# Reading a nanobody interface with a haloacid dehalogenase

Target, a haloacid dehalogenase from Chloroflexota: MHKHKTAVFVKLIEDGKLPLRPGVKRLMKEVNDAGLLLGICTTSNEKAAQAVVNGLLSDIEFEFVLAGDIVSKKKPDPEIYNLALTKSGFSPEECIVIEDSRNGVLAARAAGLNIVATTNVYTASEDLSPANIIVTCLGDADGEKCELKKGGEGMDYEGVLHLSQLMDYFEPTK

Starting nanobody: EVQLVESGGGLVQAGGSLRLSCVASGIDLGLNVLAWYRQPPGNERDWVATIGLAATNYADSVKGRFTVSRDNAKNTLYLQMNSLEPEDTATYYCWDKDNRIWGQGTLVTVSS

In silico complex, binder last:
């Protein structure tokens, strides 16, 4: 009997001019294929968030898309992540957040969530250390590979960070 | 040398209260994300509550009865348990999510 319940909350790149970071769409498909809850939590306004969804992610199913203009307080305030927890009905222990900024990491941490931070050239100087795992990207088998910067002890990921590995890592050890 | 040590468990009658403590040594609990779990006899560990920097979340079964707090000056996590019921009988564990460390557990027995 399968006993895992997991929700994944993904921050979208706020400017729709940039392509998705390596592995983001792959991970989203993995969440969909596993029948698990997938949500978007972004500081971008609803119009910008919807443009990315419609343009790049039309084949992905989201339980919800939470844009910054539906909350009164923006990251690093946890309001958007607290709203995601309420809408999902899951505990913070059952949720994994993919973030790419210090403010996003601080917001997710304030909500008590499990956090994977990805870096990029625009955020390379930001202190992402409050995240549980820091990687260069999530990686793709036929593309850019993941490099682990912090956390992830014991994961055998071989350059691609999959949903199953994240779920195993964040499961408290017995 | 790193340890989390729970205390405050014991035998209590239904309707009673207990306060559990989890004291850390060798690490600073600081701003870590911390949680309480419990393991009823013969069962798996169940999530009870998680305390982050600005938010605390509780399992539905304990909402309104249990309160988590921390005292950073004493490097201690607390669980205040009120209106205890026999189904609250379990070994209670603290968990430091950032360091991935369990405490040893403290047994709470609630008699009817």

The nanobody sits on a patch of the target that includes helical residues P92, E93, R109 and A110, the loop residue G112, the strand residue N114, and Y169 and P172 near the C-terminus. Every structure and outcome here comes from computation, not measurement.

Numbering runs sequentially along each chain, without an antibody scheme. Residues belong to the nanobody unless assigned to the target. Each variant is built from and compared with the incumbent, the best design so far.

## Variant 1: A35S + G52N

A35 in CDR1 grazes target E93, while G52 in CDR2 lies at the edge of target R109, A110 and G112. What happens when both become polar?

Result: The variant underperforms in silico and has no reliable pose, so its contacts cannot be read. There may be little room for a side chain at 52.

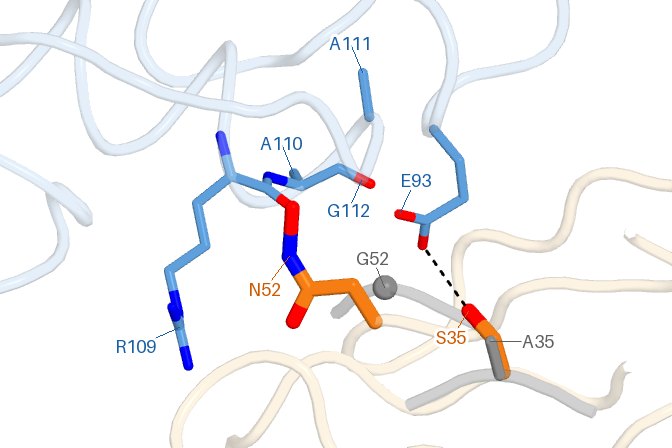
G52N and A35S near target E93, R109, A110 and G112, with old side chains gray, new ones orange and target residues blue. Here and below, any dashes link polar atoms that lie close in one sampled model; the description keeps to bonds found in a majority of the models.

## Variant 2: G52M + L53F

G52 and its CDR2 neighbor L53 both brush target R109 and A110. How do larger hydrophobic side chains fare?

Result: The pair is predicted to be harmful, and the placement is uncertain. Added bulk may hold the loop away from the target helix.

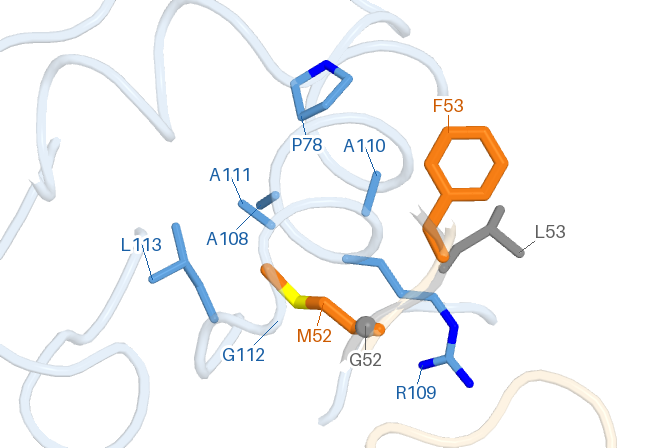
G52M and L53F, laid onto the earlier pose, near target R109, A110 and G112.

## Variant 3: T50A + L53Y + K97I

T50 in CDR2 rests against target P92 and hydrogen-bonds to target E93, while L53 is marginal. K97 in CDR3 forms a salt bridge with target E93 and hydrogen-bonds to target N114 and the target G112 backbone. What follows from changing all three?

Result: The design underperforms in silico, with no dependable pose. Neither alanine nor isoleucine can replace the polar bonds to target E93, a plausible cause.

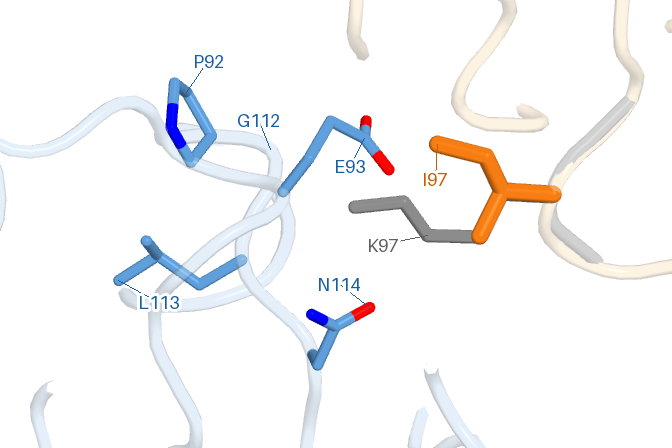
K97I, laid onto the earlier pose, near target E93, G112 and N114.

## Variant 4: G52N + L53M

Both positions lightly touch target R109 and A110. How does asparagine at 52 do beside flexible methionine?

Result: This combination is also predicted to be harmful and cannot be placed confidently. Losing glycine is the common thread with variants 1 and 2, though it is never tested alone.

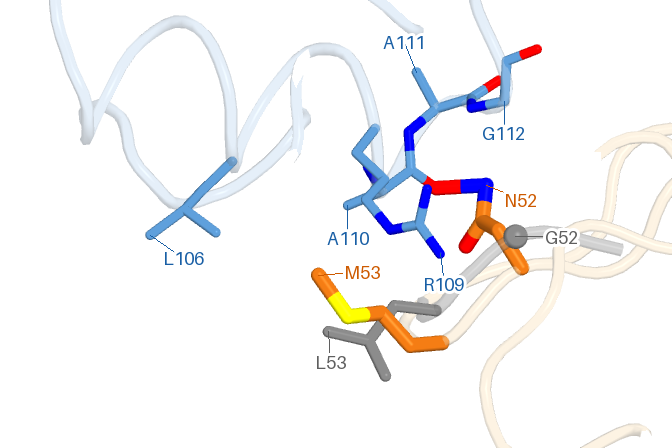
G52N and L53M near target R109, A110 and G112.

## Variant 5: N32D + G52I

N32 in CDR1, like G52, skims target R109. What do an acid at 32 and a branched side chain at 52 bring?

Result: Again the variant underperforms in silico without a settled pose. Aspartate could in principle complement arginine, but isoleucine may crowd the loop or restrict a backbone shape that glycine allows.

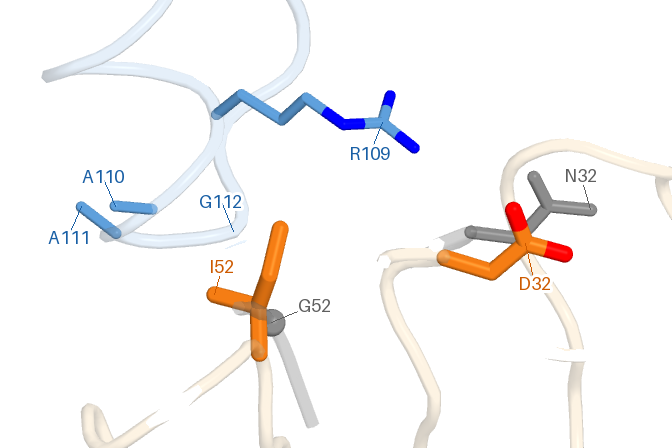
G52I and N32D near target R109, A110 and G112.

## Variant 6: A55Y + W95D + K97L

A55 in CDR2 shares a backbone hydrogen bond with target A110. In CDR3, W95 lies against target P172 and K97 pairs with target E93. What is the effect of changing these together?

Result: The set is predicted to be harmful, and no trustworthy pose emerges. Losing the tryptophan surface, losing the lysine charge or adding bulk at 55 could each be responsible.

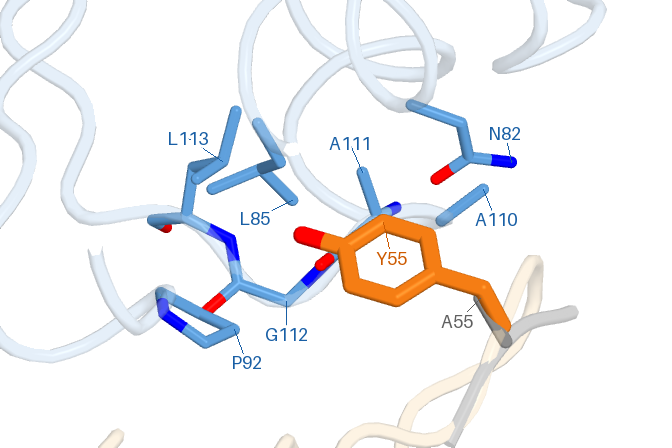
A55Y, laid onto the earlier pose, near target N82, L85, A110 and A111.

## Variant 7: A35S + K97N

A35 only borders target E93, whereas K97 bonds with target E93, G112 and N114. Can neutral polar side chains serve here?

Result: The variant underperforms in silico, its pose unresolved. Asparagine can hydrogen-bond, but probably lacks the reach and charge this spot needs.

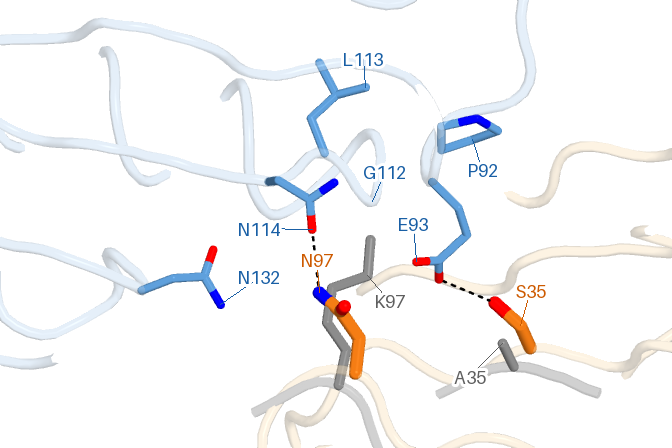
K97N and A35S near target E93, G112 and N114.

## Variant 8: L31Q + A55S

L31 in CDR1 hydrogen-bonds through its backbone to target R109, and A55 does likewise to target A110. What do polar side chains change?

Result: This variant outperforms the starting design in silico by a wide margin and becomes the incumbent. Q31 keeps its backbone bond. So does S55, which adds hydrogen bonds to target N82 and the target A110 backbone. L53 now lies against target R109 and shares a backbone bond with target A110. Framework W102 loses target T173 but bonds to the target P172 backbone.

The small hydroxyl probably helps seat CDR2, although Q31 may contribute too.

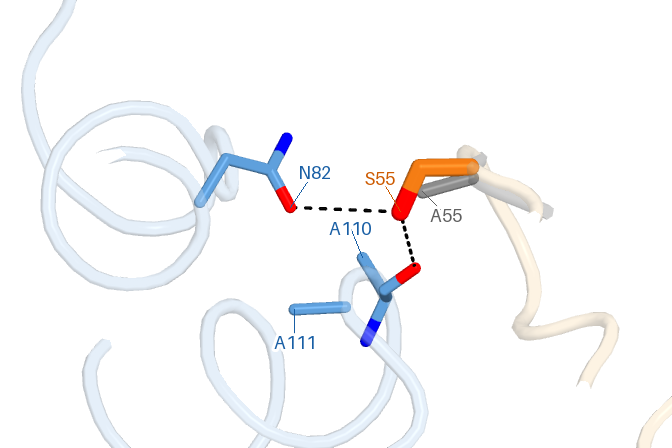
A55S near target N82, A110 and A111.

## Variant 9: N32E + A54G

N32 grazes target R109. A54 in CDR2 nestles against target P78 and A110, sharing a backbone bond with the latter. What comes of adding a charge and removing a methyl group?

Result: The pair is predicted to be helpful and is carried forward. E32 remains marginal, and G54 keeps only the backbone bond. Elsewhere, V33 gains contact with target R109, and K97 bonds to the target P92 backbone. Glycine may let the loop settle, but the contacts do not clearly explain the gain.

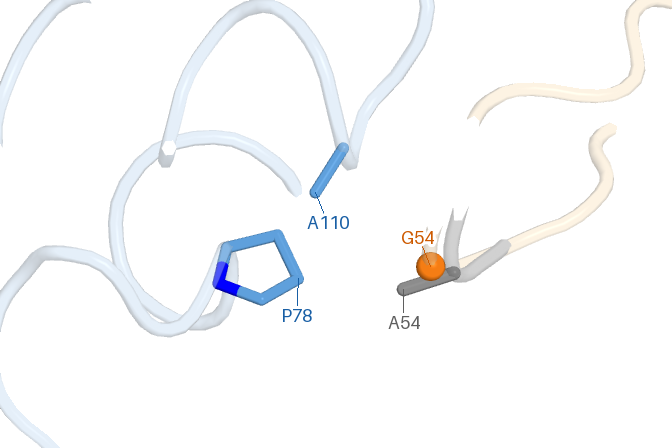
A54G near target P78 and A110.

## Variant 10: L29V + E32H + N57H

In CDR1, L29 has no lasting target contact and E32 brushes target R109. N57 in CDR2 leans on target P92. How do valine and two histidines compare?

Result: The variant outperforms the incumbent in silico and replaces it. V29 stays clear of the target and H32 remains peripheral. H57 touches target L85 as well as P92, and hydrogen-bonds to the target A111 backbone. V33 loses target R109, and D98 loses a hydrogen bond to target N132.

Histidine's flat, polar ring seems suited to this partly greasy spot, though the substitutions share the credit.

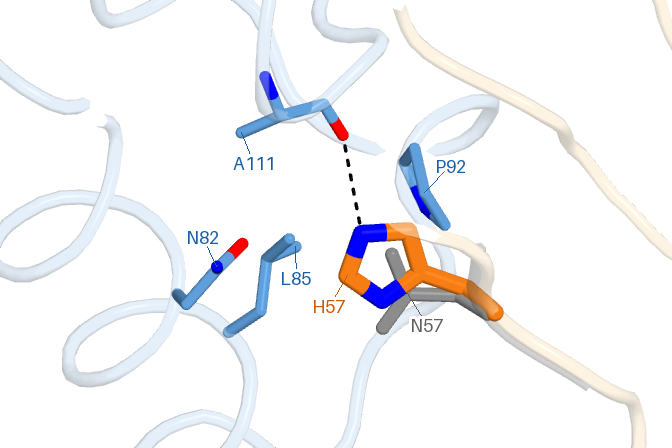
N57H near target L85, P92 and A111.

## Variant 11: A35S + K97R + R100G

A35 borders target E93, and K97 bonds with target E93, G112 and N114. R100 in CDR3 rests against target Y169 and hydrogen-bonds to its backbone. What if 97 stays basic while 100 loses its side chain?

Result: The set is predicted to be strongly harmful. R97 keeps those partners and adds the target L113 backbone. S35 hydrogen-bonds to target E93, but framework Y37 stops doing so, and G100 lets go of the target. The loss at target Y169 may matter, as may the rearrangement around target E93.

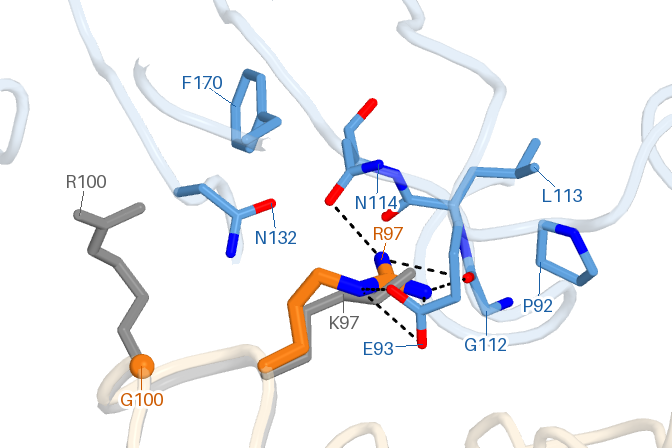
K97R and R100G near target E93, G112, L113 and N114.

## Variant 12: L34A + H57F + K97L

L34 in CDR1 makes no consistent target contact. H57 touches target L85 and P92 and bonds to target A111, while K97 pairs with target E93. How does a nonpolar set fare?

Result: It underperforms badly in silico, and its placement is unreliable. Phenylalanine and leucine cannot make the side-chain hydrogen bonds of their predecessors, and L34A might also loosen the nanobody's core.

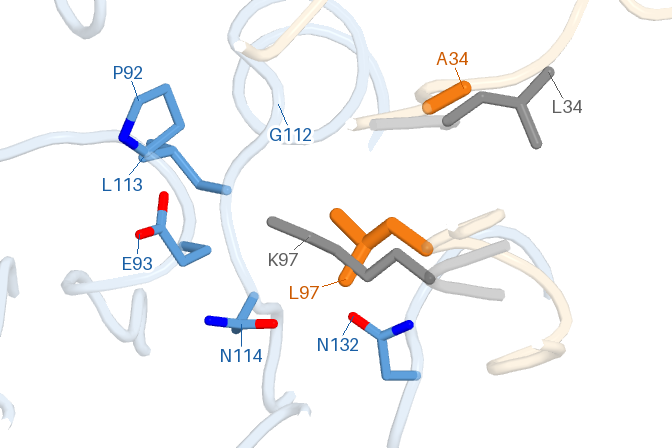
K97L and L34A near target E93, G112 and N114.

## Variant 13: D28L + H57N

D28 in CDR1 has no persistent target partner, while H57 reaches target L85, P92 and A111. What happens when 28 turns hydrophobic and 57 reverts?

Result: The changes are predicted to be harmful. L28 stays off the target, and N57 retains only target P92. This mirrors variant 10 and supports a role for histidine, although D28L could act indirectly.

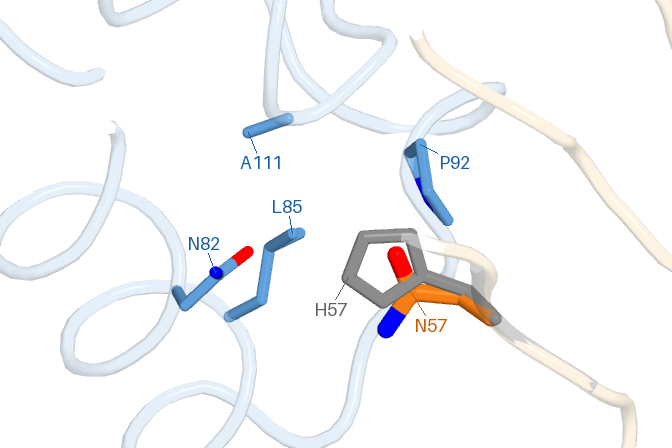
H57N near target L85, P92 and A111.

## Variant 14: S55N + R100K

S55 hydrogen-bonds to target N82 and A110, and R100 engages target Y169. Do chemically similar residues behave alike?

Result: In silico, the variant underperforms by a large margin. N55 keeps target N82 and the backbone pairing with target A110, but loses serine's additional bond to that backbone. K100 preserves the contacts with target Y169. Asparagine may fit less snugly, yet these modest changes hardly explain so large a drop.

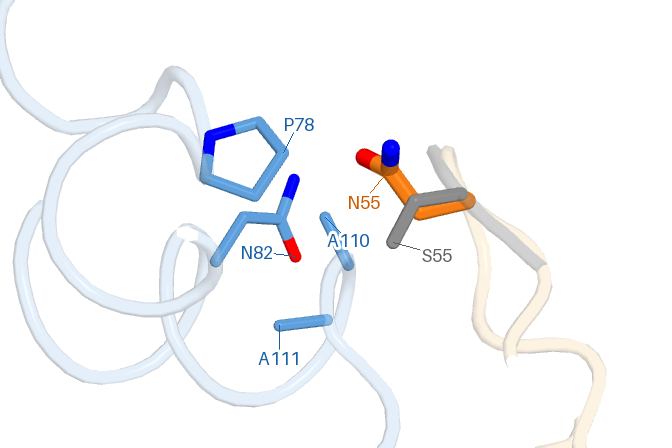
S55N near target N82 and A110.

## Variant 15: G54Y + K97F

G54 shares a backbone bond with target A110, and K97 sits among target E93, G112 and N114. What do aromatic rings do here?

Result: They are predicted to be very harmful, with no credible pose. Tyrosine may crowd the helix, while phenylalanine offers target E93 no countercharge.

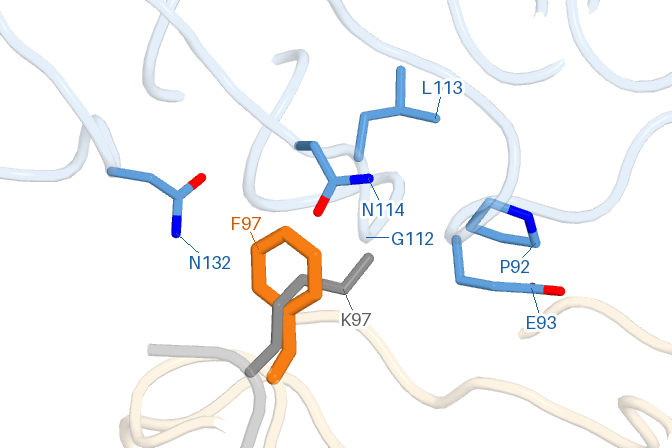
K97F near target E93, G112 and N114.

## What this target wants

The best design overall is variant 10, which carries L29V + L31Q + N32H + A54G + A55S + N57H. It far outperforms the start in silico, with a confidently predicted interface.

Final sequence: EVQLVESGGGLVQAGGSLRLSCVASGIDVGQHVLAWYRQPPGNERDWVATIGLGSTHYADSVKGRFTVSRDNAKNTLYLQMNSLEPEDTATYYCWDKDNRIWGQGTLVTVSS

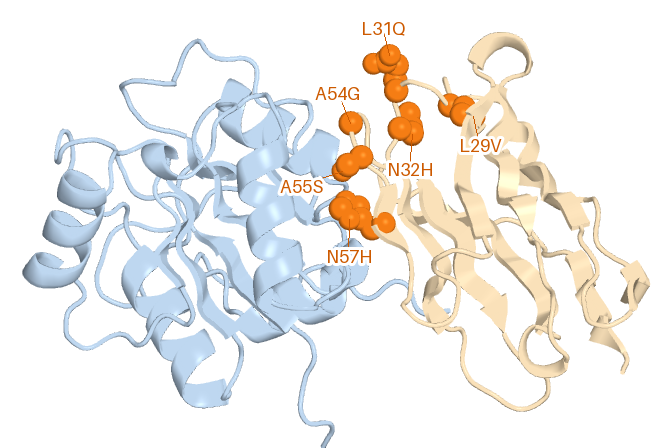
The final complex, with the target pale blue, the nanobody pale orange and side chains that differ from the start as orange spheres.

The predictions favor a CDR2 whose backbone at 53 to 55 can bond along target R109 and A110. That points to glycine at 52 and 54 and a small hydroxyl at 55, facing target N82. Histidine at 57 supplies both a ring for target L85 and P92 and a bond to target A111.

Around target E93, the models favor lysine at 97, supported by the hydroxyls of Y37 and T50. Arginine at 100 suits target Y169. Untouched by the trials, D98 and E44 form salt bridges with target R109 and K174, and W47 covers target S91 to E93. W95 and W102 lie against target P172.

The predictions argue against bulk at 52, 54 or 55, an uncharged residue at 97, and replacing R100. Because every substitution is tested with others, these preferences remain inferences.